Refining a two-helix binder along a greasy groove with charged edges

The target is a BRO-N domain-containing protein from Pasteurellaceae, and the site is a long surface built mostly from helices. Leucine, isoleucine, valine and alanine side chains line its middle, while charged residues such as Glu124, Lys131, Glu145 and Lys187 lie among and beside them. A binder therefore has two jobs: to cover the greasy stretch with well-fitting nonpolar side chains, and to give the charged and polar groups suitable partners. The binder here is a small protein whose two helices both lie against the target. Structures and outcomes alike are computed, not measured: each effect comes from comparing how a structure prediction model scores the interfaces.

Target: MSNQLTFQSIALTAISRNNQTYISASDLARALQYADASSIVRIFSRNEDEFTADMSDTVKLTVSGNLETTSRIFSLRGCHLIAMFARTPVAKEFRKWVLDILDKEVSQNSVEKQPLADTTTDQEAVQVITKLFHSLNGGYELATEIQRNQPYLARELEKQIGGHFIYNLQGPTRNALDAARKYIQAKSERIAIVRGMVSLLDGLPTPQPTVPVRKQYGRRDF

Starting binder: DEDEEEEEEIEELLEELRKNAEAYEERLEKARRAYKKYEDGEITKEELMEEIRELIESESTLISSFYKFFDAMEESYEKKLRRRRRRRR

Predicted structure:
Amino acid sequence: MSNQLTFQSIALTAISRNNQTYISASDLARALQYADASSIVRIFSRNEDEFTADMSDTVKLTVSGNLETTSRIFSLRGCHLIAMFARTPVAKEFRKWVLDILDKEVSQNSVEKQPLADTTTDQEAVQVITKLFHSLNGGYELATEIQRNQPYLARELEKQIGGHFIYNLQGPTRNALDAARKYIQAKSERIAIVRGMVSLLDGLPTPQPTVPVRKQYGRRDF
Amino acid sequence: DEDEEEEEEIEELLEELRKNAEAYEERLEKARRAYKKYEDGEITKEELMEEIRELIESESTLISSFYKFFDAMEESYEKKLRRRRRRRR
């Protein structure tokens, strides 16, 4: 998405600070049909006691020709509050538009912007869980090979072990791997390893009716 | 503080998981070699069964440590979501 928001064909520059969207007093004046930023600053000054610290700030912005000027900026909540005091005809529609943007930001933050996905621990966990997937899949392959090539040995293993090695990989192990995949996807969609783990899980064999399993799904022995 | 203590616990659980994954991989390699030797007639069935028993014990340890780590990570994530919702209000 660009650094622009549009209200009724008026382009507003979105300024990202502290995980919030801010709009300059100049752009806010254009959106509310005021002549210039001084009208917005006056509204703010007259009602300053109603603004929290995160609703307004003063920053240096580069305007035309590399010239820097000091500008007051307002968060989306601050923009909404300014519009409550505005006397212009468009103020009602501008307030509705700001609320719609705030609802989108809440939804996007809960889905797309998860700061936990950027931690070093999350990256290390993906590496370890990938190794776990490969090793457990290798154990399943060994069990399958024994069952195919040495059926009497496989039957002996089932009697002594209760079928855990050969027949239980589908339930408890697959449930654990699926839970890990969902966790990693929720924490980090930027890590290509998550896509690789999903592809590995999709490649795991489905149990066949010719290999009977007495154990139930979701067994809780671990 | 609580966040720092929680992160230390999670890092300890991750290190235990890493150790157990490495131990399982080592046991898997031993079991594969034992199976090949059994097919070649170099070891007895009882010797092979013991290697497979060790592999299964290592698998149980690995899966247990995985669930411990997974549960701790999920709880930490839910706590951080609750704190973010409070700060944004």
């Amino acid at each position: 998405m660009s650094n622009q928001l549009t209200f009724q064909s008026i382009a507003l520059t979105a300024i990202s600070r502290n995980n919030q969207t801010y709009i300059s007093a100049s752009d806010l004046a254009r959106a509310l049909q005021y002549a210039d930023a001084s009208s917005i600053v006056r509204i703010f000054s007259r009602n300053e006691d109603e603004f929290t610290a995160d609703m307004s700030d003063t920053v240096k912005l580069t305007v035309s020709g590399n010239l820097e000027t000091t500008s007051r900026i307002f968060s989306l909540r601050g923009c909404h509050l300014i519009a409550m005091f505005a006397r212009t005809p468009v103020a009602k529609e501008f307030r509705k538009w700001v609320l719609d943007i705030l609802d989108k930001e809440v939804s996007q933050n809960s889905v797309e912007k998860q700061p936990l996905a950027d931690t070093t621990t999350d990256q290390e966990a993906v590496q370890v869980i990938t190794k776990l997937f490969h090793s457990l899949n290798g154990g399943y392959e060994l069990a399958t090979e024994i069952q195919r090539n040495q059926p009497y040995l496989a039957r002996e293993l089932e009697k002594q072990i209760g079928g855990h090695f050969i027949y239980n990989l589908q339930g408890p192990t697959r449930n654990a791997l699926d839970a890990a995949r969902k966790y990693i996807q929720a924490k980090s969609e930027r890590i290509a390893i998550v896509r690789g783990m999903v592809s590995l899980l999709d490649g795991l064999p489905t149990p066949q009716p010719t290999v009977p399993v007495r154990k139930q799904y979701g067994r809780r022995d671990f | 503080d609580e966040d720092e203590e929680e992160e230390e616990e999670i890092e300890e659980l991750l290190e235990e998981l890493r150790k157990n994954a490495e131990a399982y991989e080592e046991r898997l390699e031993k079991a594969r070699r034992a199976y090949k030797k059994y097919e070649d007639g170099e070891i007895t069935k009882e010797e092979l069964m013991e290697e497979i028993r060790e592999l299964i014990e290592s698998e149980s340890t690995l899966i247990s440590s995985f669930y411990k780590f997974f549960d701790a990570m999920e709880e930490s994530y839910e706590k951080k979501l609750r704190r973010r919702r409070r700060r944004r209000r």

Each design below makes several changes to the incumbent, the best design so far. The starting binder is the first incumbent.

The first design changes Leu14 to Pro, Arg18 to Gln, Ile52 to Val and Met73 to Ile. Predicted binding is greatly reduced, and the incumbent stays. In the incumbent, Leu14 on the first helix packs against the target's Glu124, Ala125 and Val128, and Arg18 lies on Val128. On the second helix, Ile52 covers Leu157 and Phe165, and Met73 meets Tyr183. The new complex has no reliable predicted placement, so its contacts cannot be read. Proline is a poor fit inside a helix, which may be part of the trouble.

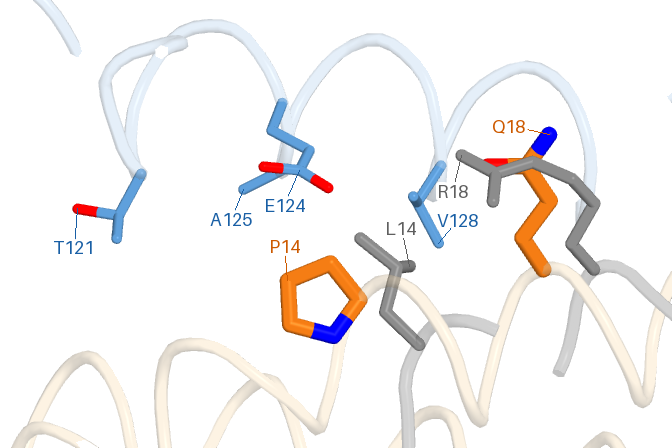
Leu14 to Pro and Arg18 to Gln, with the old side chains in gray, the new ones in orange, and the target's Thr121, Glu124, Ala125 and Val128 in blue. Dashes in these pictures mark polar contacts in a single prediction; a bond that most other predictions lack is treated as absent in the text.

The next design changes Glu7 to Arg, Tyr24 to His, Glu39 to Arg and Met73 to Asp. Predicted binding is improved, so all four changes are carried forward. His24 still packs on the target's Ser135 and Leu136, as Tyr24 did, and adds a hydrogen bond to Ser135. Asp73 keeps its contact with Tyr183 while gaining a hydrogen bond to it and a salt bridge with Lys187. Arg39 pairs with Glu145, and Arg7 only grazes Asp118 and Thr121. Better charge matching is a likely contributor, though the four changes cannot be separated.

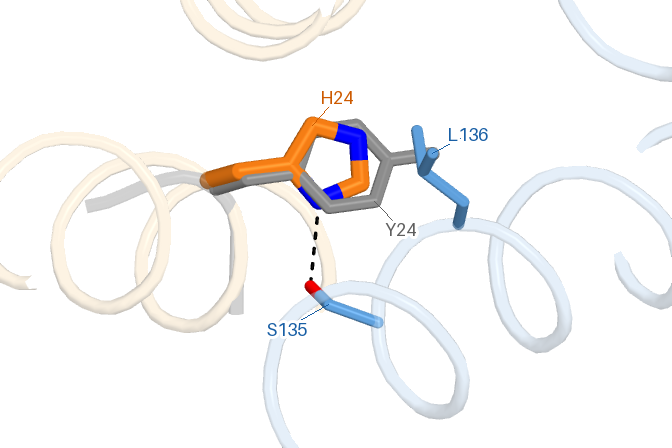
Tyr24 to His beside the target's Ser135 and Leu136.

From this new incumbent, a design changes Arg33 to Glu, Glu59 to Asn, Arg84 to Ala and Arg86 to Glu. Predicted binding is essentially unchanged, and the incumbent stays. Glu59, on the second helix, packs on the target's Leu136 and Thr173 and hydrogen-bonds to Thr173. Asn59 keeps that bond but rests on Leu169 instead. Ala84 loses Arg84's contact with Gln114, while positions 33 and 86 touch nothing steadily before or after. The retained polar contact at position 59 may help explain the small effect.

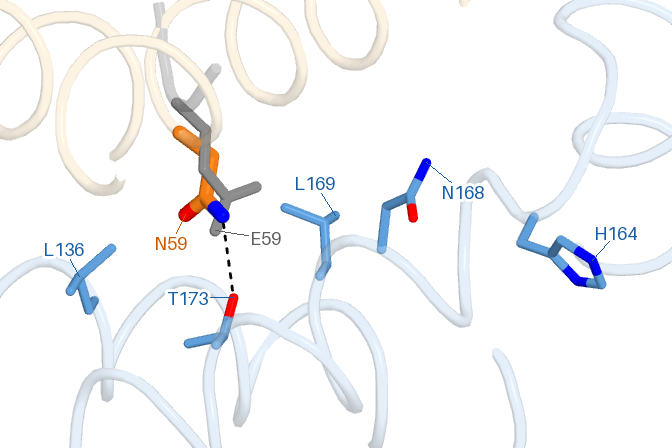
Glu59 to Asn near the target's Leu136, His164, Asn168, Leu169 and Thr173.

Glu25 to Ile, Leu48 to Met, Ile63 to Gln and Asp73 to Leu make up the next design. Predicted binding falls a long way, and the incumbent stays. Ile25 still packs on the target's Lys131 but gives up Glu25's salt bridge with it, along with a backbone hydrogen bond to Ser135. Met48 keeps Leu48's contact with Leu153. Gln63 only brushes Pro172 and Thr173, where Ile63 packs on Leu136, Thr173 and Ala176. Leu73 loses every steady contact, including the salt bridge with Lys187. The whole binder also shifts, so losses of both charge pairing and greasy contact may matter.

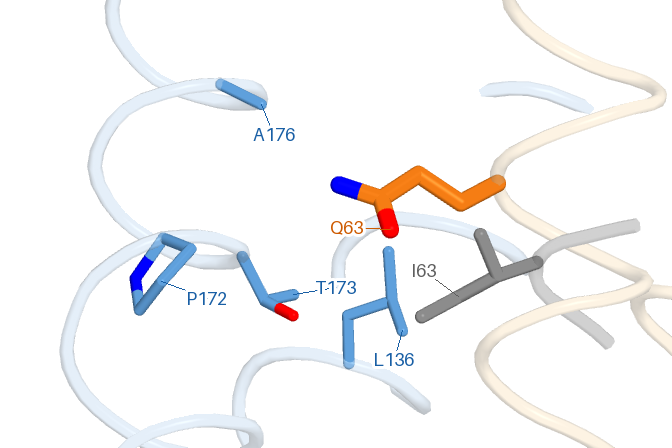
Ile63 to Gln near the target's Leu136, Pro172, Thr173 and Ala176.

In the next design, Glu11 becomes Ser, Arg32 becomes Ala, Tyr35 becomes Trp and Glu59 becomes Leu. Predicted binding is reduced, and the incumbent stays. Tyr35, on the first helix, packs on the target's Leu142, Glu145, Ile146, Gln150 and Leu153. Trp35 gains Asn149 and a hydrogen bond to Glu145 but loses Leu153. Leu59 trades Leu136 and Thr173 for Leu169, giving up its hydrogen bond. Ser11 and Ala32 lose only light contacts. The larger ring at position 35 may fit less well, but the changes are not isolated.

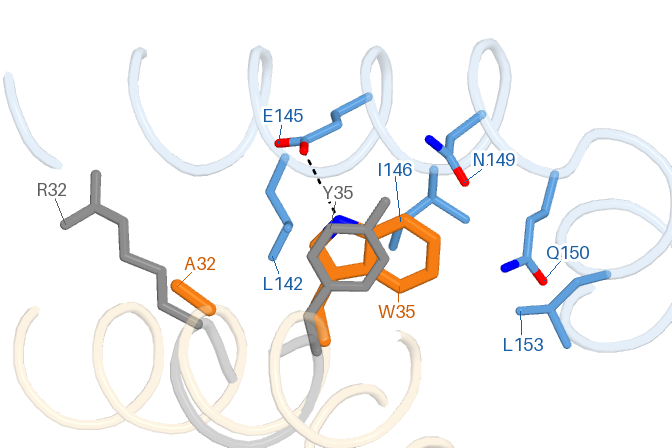
Tyr35 to Trp and Arg32 to Ala near the target's Leu142, Glu145, Ile146, Asn149, Gln150 and Leu153.

A design with Leu28 to His, Lys45 to Arg, Leu55 to Phe and Ile56 to Met follows. It too has reduced predicted binding, and the incumbent stays. His28 gains a hydrogen bond to the backbone of the target's Gly138 but no longer packs on Ser135. Arg45 keeps Leu153 and loses Glu156. Phe55 moves from Phe165 to Gly139, and Met56 keeps Phe165 while losing Ile161 and His164. The reshaped nonpolar contacts may outweigh the added hydrogen bond.

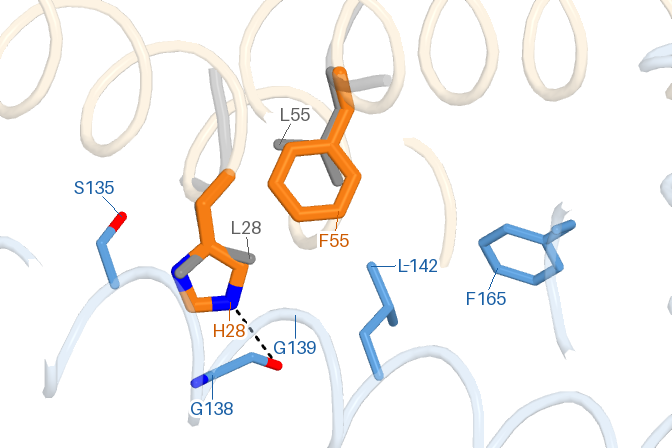
Leu28 to His and Leu55 to Phe near the target's Ser135, Gly138, Gly139, Leu142 and Phe165.

Next come Glu11 to Ser, Arg18 to Tyr, Tyr35 to Lys and Arg84 to Tyr. Predicted binding is reduced, and the incumbent stays. Lys35 forms a salt bridge with the target's Glu145 and still packs on Leu142, Glu145 and Ile146, but Gln150 and Leu153 are lost. Tyr18 keeps Val128 and adds Lys131, at the cost of Arg18's salt bridge with Glu124. Ser11 loses a faint touch on Thr121, and Tyr84 loses Gln114. One new charge pair at position 35 may not repay the lost aromatic packing.

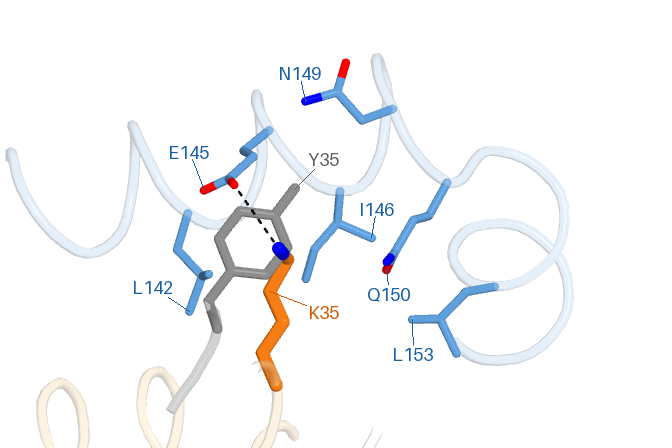
Tyr35 to Lys near the target's Leu142, Glu145, Ile146, Asn149, Gln150 and Leu153.

The design after that changes Arg7 to His, Leu17 to Phe, Tyr35 to Val and Arg53 to Gly. Predicted binding drops sharply, and the incumbent stays. Val35 reaches only the target's Leu142 and Ile146, losing Glu145, Gln150 and Leu153. Phe17 keeps Val128 and Leu132 and adds Ile129. His7 keeps a light touch on Thr121 only, and Gly53 loses its slight contacts with Gln160 and Ile161. Valine is probably too small to replace tyrosine's broad contact, though glycine may also loosen the helix.

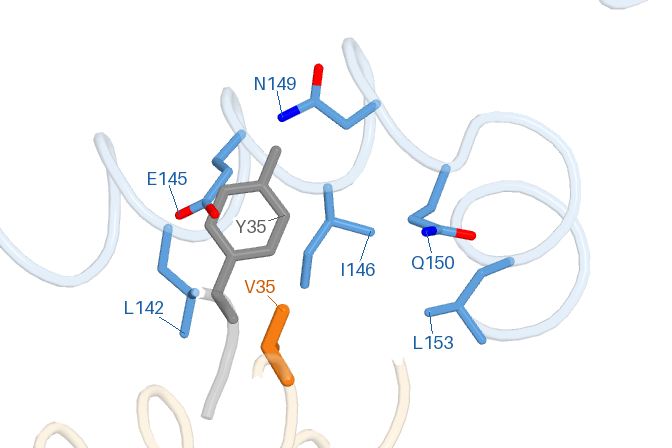
Tyr35 to Val near the target's Leu142, Glu145, Ile146, Asn149, Gln150 and Leu153.

Arg18 to Ile, His24 to Gln, Lys45 to His and Glu59 to Trp are then tried together. The result is a large reduction in predicted binding, and the incumbent stays. Trp59 keeps its hydrogen bond to the target's Thr173 and spreads over Leu136, Gly139, Tyr140, Leu169 and Thr173. Meanwhile Gln24 merely grazes Ser135, Ile18 loses the salt bridge with Glu124, and His45 keeps Leu153 but not Glu156. Extra contact at one position evidently does not rescue the design; the weakened polar contacts may contribute.

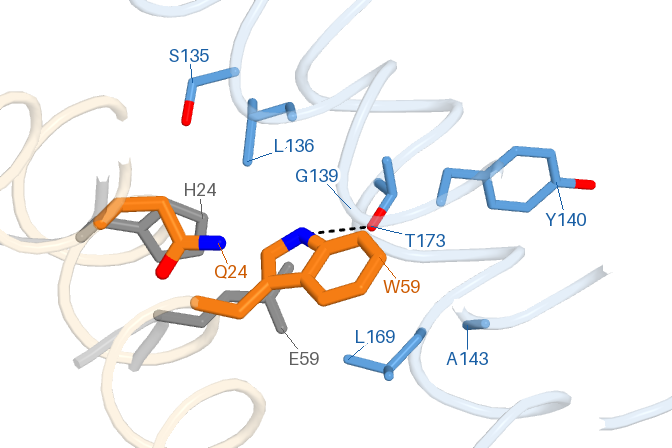
Glu59 to Trp and His24 to Gln near the target's Ser135, Leu136, Gly139, Tyr140, Ala143, Leu169 and Thr173.

Another design changes Ala21 to Val, Lys45 to Leu, Glu59 to Asn and Leu62 to Val. Predicted binding is about level with the incumbent, which stays. Val21 still packs on the target's Lys131 and Leu132. Leu45 touches Leu153 and Glu156 only lightly, Asn59 keeps the hydrogen bond to Thr173, and Val62 holds Leu132 but loses Leu136. These substitutions preserve much of the local character, which may be why the net effect is small.

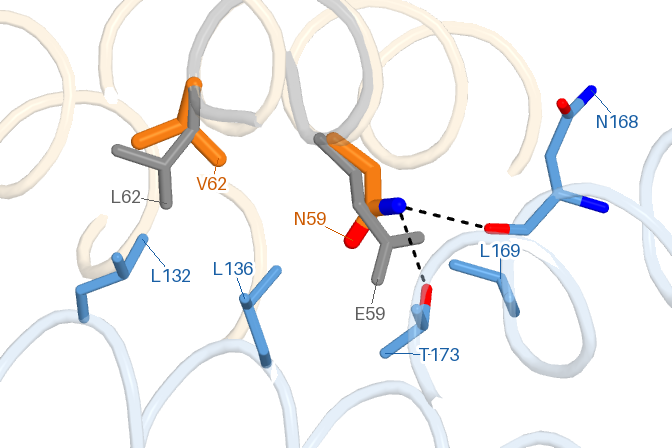
Glu59 to Asn and Leu62 to Val near the target's Leu132, Leu136, Asn168, Leu169 and Thr173.

Ile52 to Arg, Phe69 to Gln, Arg84 to Gln and Arg87 to Tyr come next. Predicted binding is far lower, and the incumbent stays. Ile52 packs on the target's Leu157, Ile161 and Phe165, while Phe69 covers Ala125, Ile129 and Tyr183. Arg84 meets Gln114, and Arg87 has no steady contact. The new placement is too uncertain to read, but putting a charged and a polar side chain into greasy surroundings is a plausible cause.

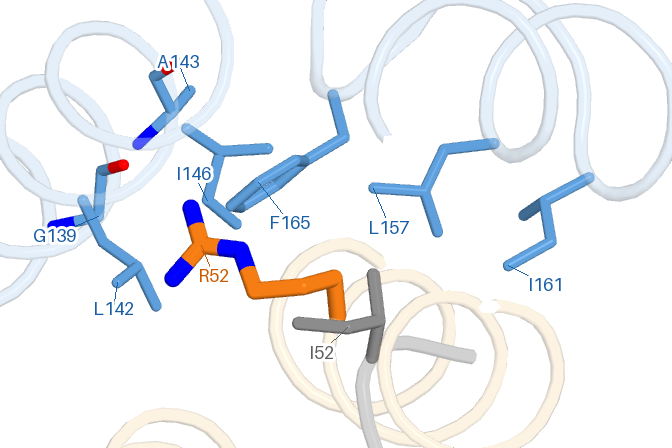
Ile52 to Arg near the target's Gly139, Leu142, Ala143, Ile146, Leu157, Ile161 and Phe165.

The following design carries Ala31 to Asn, Arg39 to Tyr, Lys45 to Pro and Tyr67 to Val. Its predicted binding is reduced, and the incumbent stays. Tyr39 swaps a salt bridge with the target's Glu145 for a faint touch on Gln150. Pro45 loses Leu153 and Glu156, and Val67 loses Ala176. Asn31 grazes Leu142 just as Ala31 does. Loss of the charge pair may add to the lost packing.

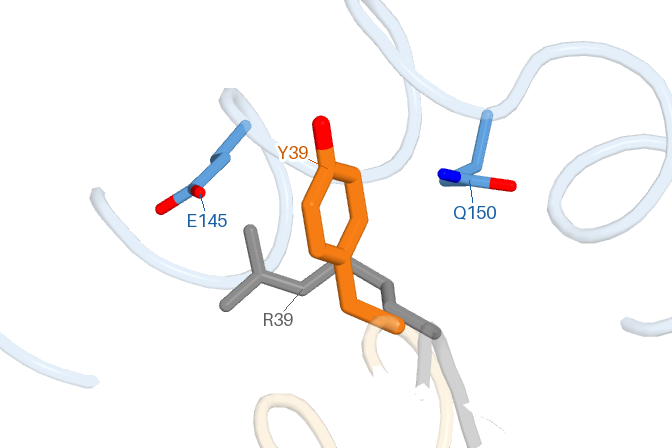
Arg39 to Tyr near the target's Glu145 and Gln150.

Lys19 to Arg, Glu25 to Asp, Lys45 to Ile and Glu59 to Ser form the next design. Predicted binding is more or less unchanged, and the incumbent stays. Asp25 loses the salt bridge with the target's Lys131 but keeps the backbone hydrogen bond to Ser135 and adds a second hydrogen bond there. Ile45 retains Leu153 and Glu156. Ser59 only skims Leu136, losing its bond to Thr173, and position 19 has no steady contact either way. The gain at position 25 may offset some losses.

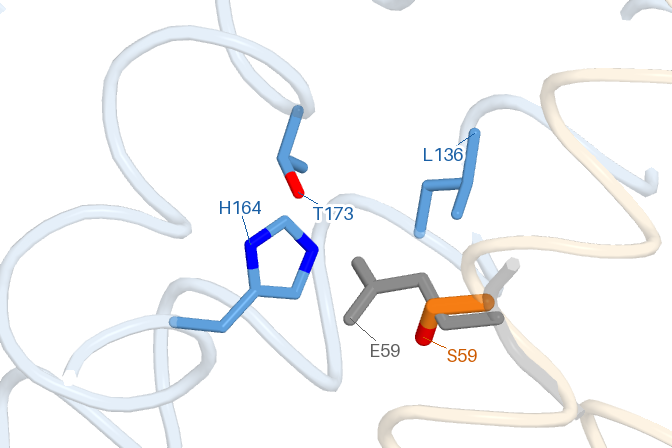
Glu59 to Ser near the target's Leu136, His164 and Thr173.

Then Glu26 becomes Tyr, Lys45 becomes Leu, Ile52 becomes Leu and Phe70 becomes Glu. Predicted binding is improved, and this design becomes the incumbent with all four changes. Leu52 keeps the target's Leu157 and Phe165 but loses Ile161. Leu45 stays on Glu156 without Leu153, Glu70 only skims Ala179 and Tyr183, where Phe70 packs on Tyr183, and Tyr26 touches nothing steadily. These contacts do not explain the gain.

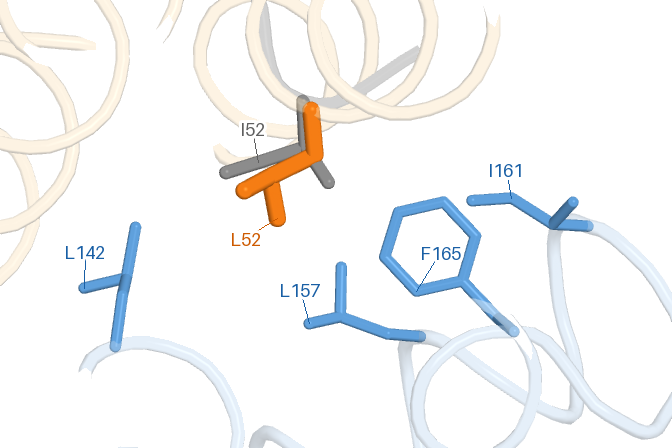
Ile52 to Leu near the target's Leu142, Leu157, Ile161 and Phe165.

Starting from that incumbent, a design changes Arg18 to Asn, Glu25 to Met, Leu55 to Val and Leu62 to Ile. Predicted binding is reduced, and the incumbent stays. Met25 still packs on the target's Lys131 and keeps the backbone hydrogen bond to Ser135, but the salt bridge with Lys131 is gone. Asn18 holds Val128 and gains a hydrogen bond to Lys131. Val55 loses a light touch on Leu142, and Ile62 keeps Leu132 and Leu136. The missing negative charge at position 25 is one possible reason.

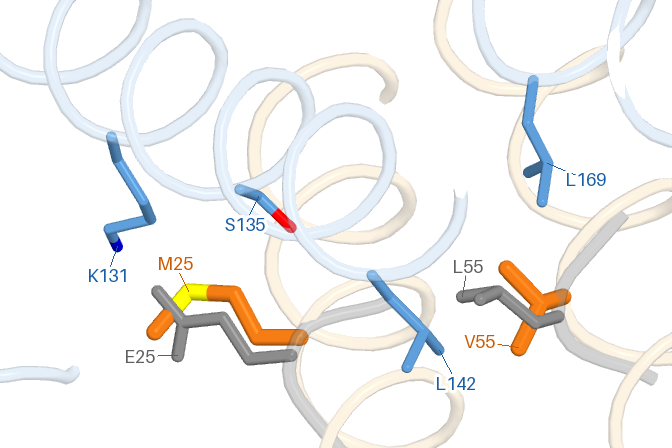
Glu25 to Met and Leu55 to Val near the target's Lys131, Ser135, Leu142 and Leu169.

The next set is Arg7 to Glu, Leu28 to Phe, Leu62 to Asn and Phe66 to His. Predicted binding is strongly reduced, and the incumbent stays. Arg7 forms a salt bridge with the target's Asp118, and Leu28 packs on Gly138. Leu62 covers Leu132 and Leu136, and Phe66 covers Ile129, Leu132, Ala179 and Ala180. No dependable placement is predicted for the new design. More polar side chains at positions 62 and 66 probably suit these nonpolar neighbors poorly.

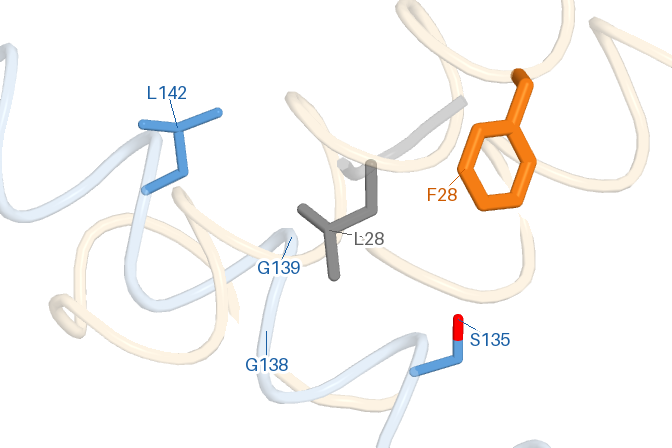
Leu28 to Phe near the target's Ser135, Gly138, Gly139 and Leu142.

A design with Arg7 to Leu, Leu17 to Phe, Tyr35 to Trp and Met49 to Tyr is tested next. Predicted binding is much reduced, and the incumbent stays. Leu7 loses the salt bridge with the target's Asp118. Phe17 adds Ile129 to Val128 and Leu132, while Trp35 hydrogen-bonds to Glu145 but loses Leu153. Tyr49 keeps Leu157 and Gln160 without Ile161. Bulkier rings may disturb the fit, despite some added contacts.

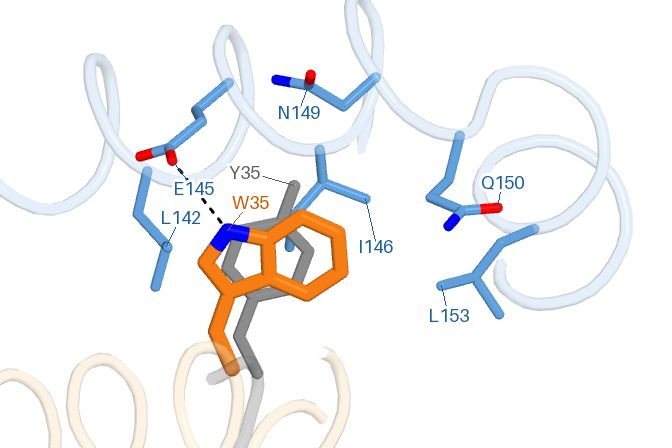
Tyr35 to Trp near the target's Leu142, Glu145, Ile146, Asn149, Gln150 and Leu153.

The last design changes Glu25 to Gln, Arg53 to Phe, Ile56 to Asp and Asp73 to Phe. Predicted binding is reduced, and the incumbent stays. Gln25 keeps its packing on the target's Lys131 and the backbone hydrogen bond to Ser135, but not the salt bridge. Phe53 only grazes Ile161 and Phe165, and Asp56 loses Leu169 while keeping Phe165. Phe73 packs on Tyr183 and Lys187 but forfeits the hydrogen bond and salt bridge there. Lost charge pairing at positions 25 and 73 may be part of the cause.

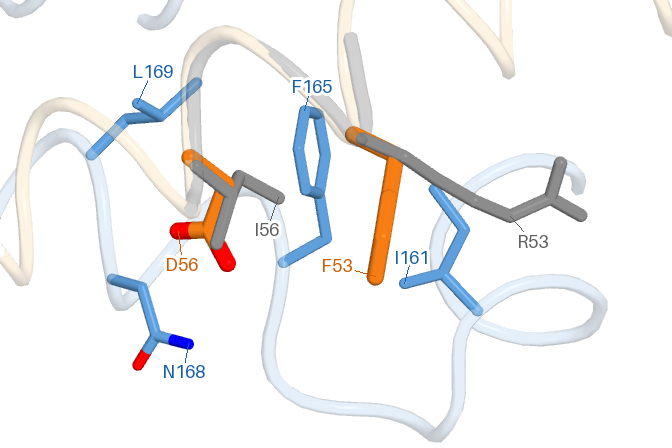
Ile56 to Asp and Arg53 to Phe near the target's Ile161, Phe165, Asn168 and Leu169.

The overall best is therefore the design that brought in Tyr26, Leu45, Leu52 and Glu70 on top of Arg7, His24, Arg39 and Asp73. Its predicted binding is far better than that of the starting binder.

Final binder: DEDEEEREEIEELLEELRKNAEAHEYRLEKARRAYKKYRDGEITLEELMEELRELIESESTLISSFYKFEDADEESYEKKLRRRRRRRR

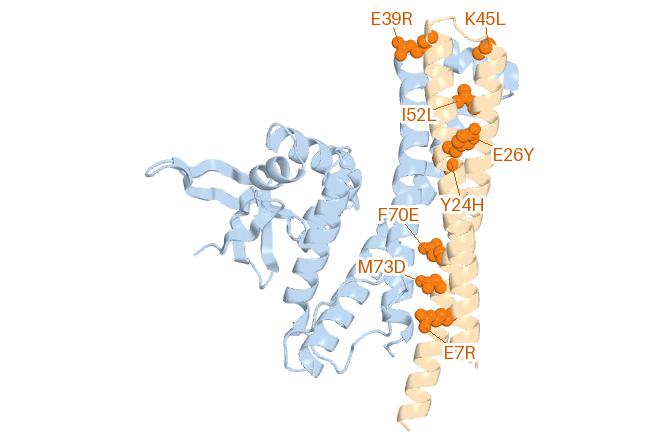
The whole final complex, with the target in pale blue, the binder in pale orange, and the side chains that differ from the start as orange spheres.

What does this target want from a binder? The predictions favor a continuous nonpolar face: Leu14, Leu17 and Leu28 on the first helix, and Leu52, Ile56, Leu62, Ile63, Phe66 and Phe69 on the second. Polar or charged replacements at positions 28, 52, 56, 62, 63, 66 and 69 all occur in designs with reduced predicted binding, although always alongside other changes. More bulk is no safe bet either, since both designs with Phe17 do much worse. Tyr35 looks well suited to its mixed surroundings: Trp, Lys and Val all lose the target's Leu153, and every design carrying them is predicted to be weaker.

Around this face, the predictions favor matched polar groups: Arg7 toward Asp118, His24 at Ser135, an acidic residue at position 25 near Lys131 and Ser135, and Asp73 at Tyr183 and Lys187. Asp73 also sits close to the target's Asp122, so its setting is not ideal. Some positions are more forgiving. Asn or Ser at position 59, and Leu or Ile at position 45, appear in designs that hold level, and Leu45 is in the best one. The main things to avoid are proline within the helices, polar groups against the greasy stretch, and swaps that discard a charge pair for packing alone. Because changes were always made in groups, these remain leanings, not proven rules for single residues.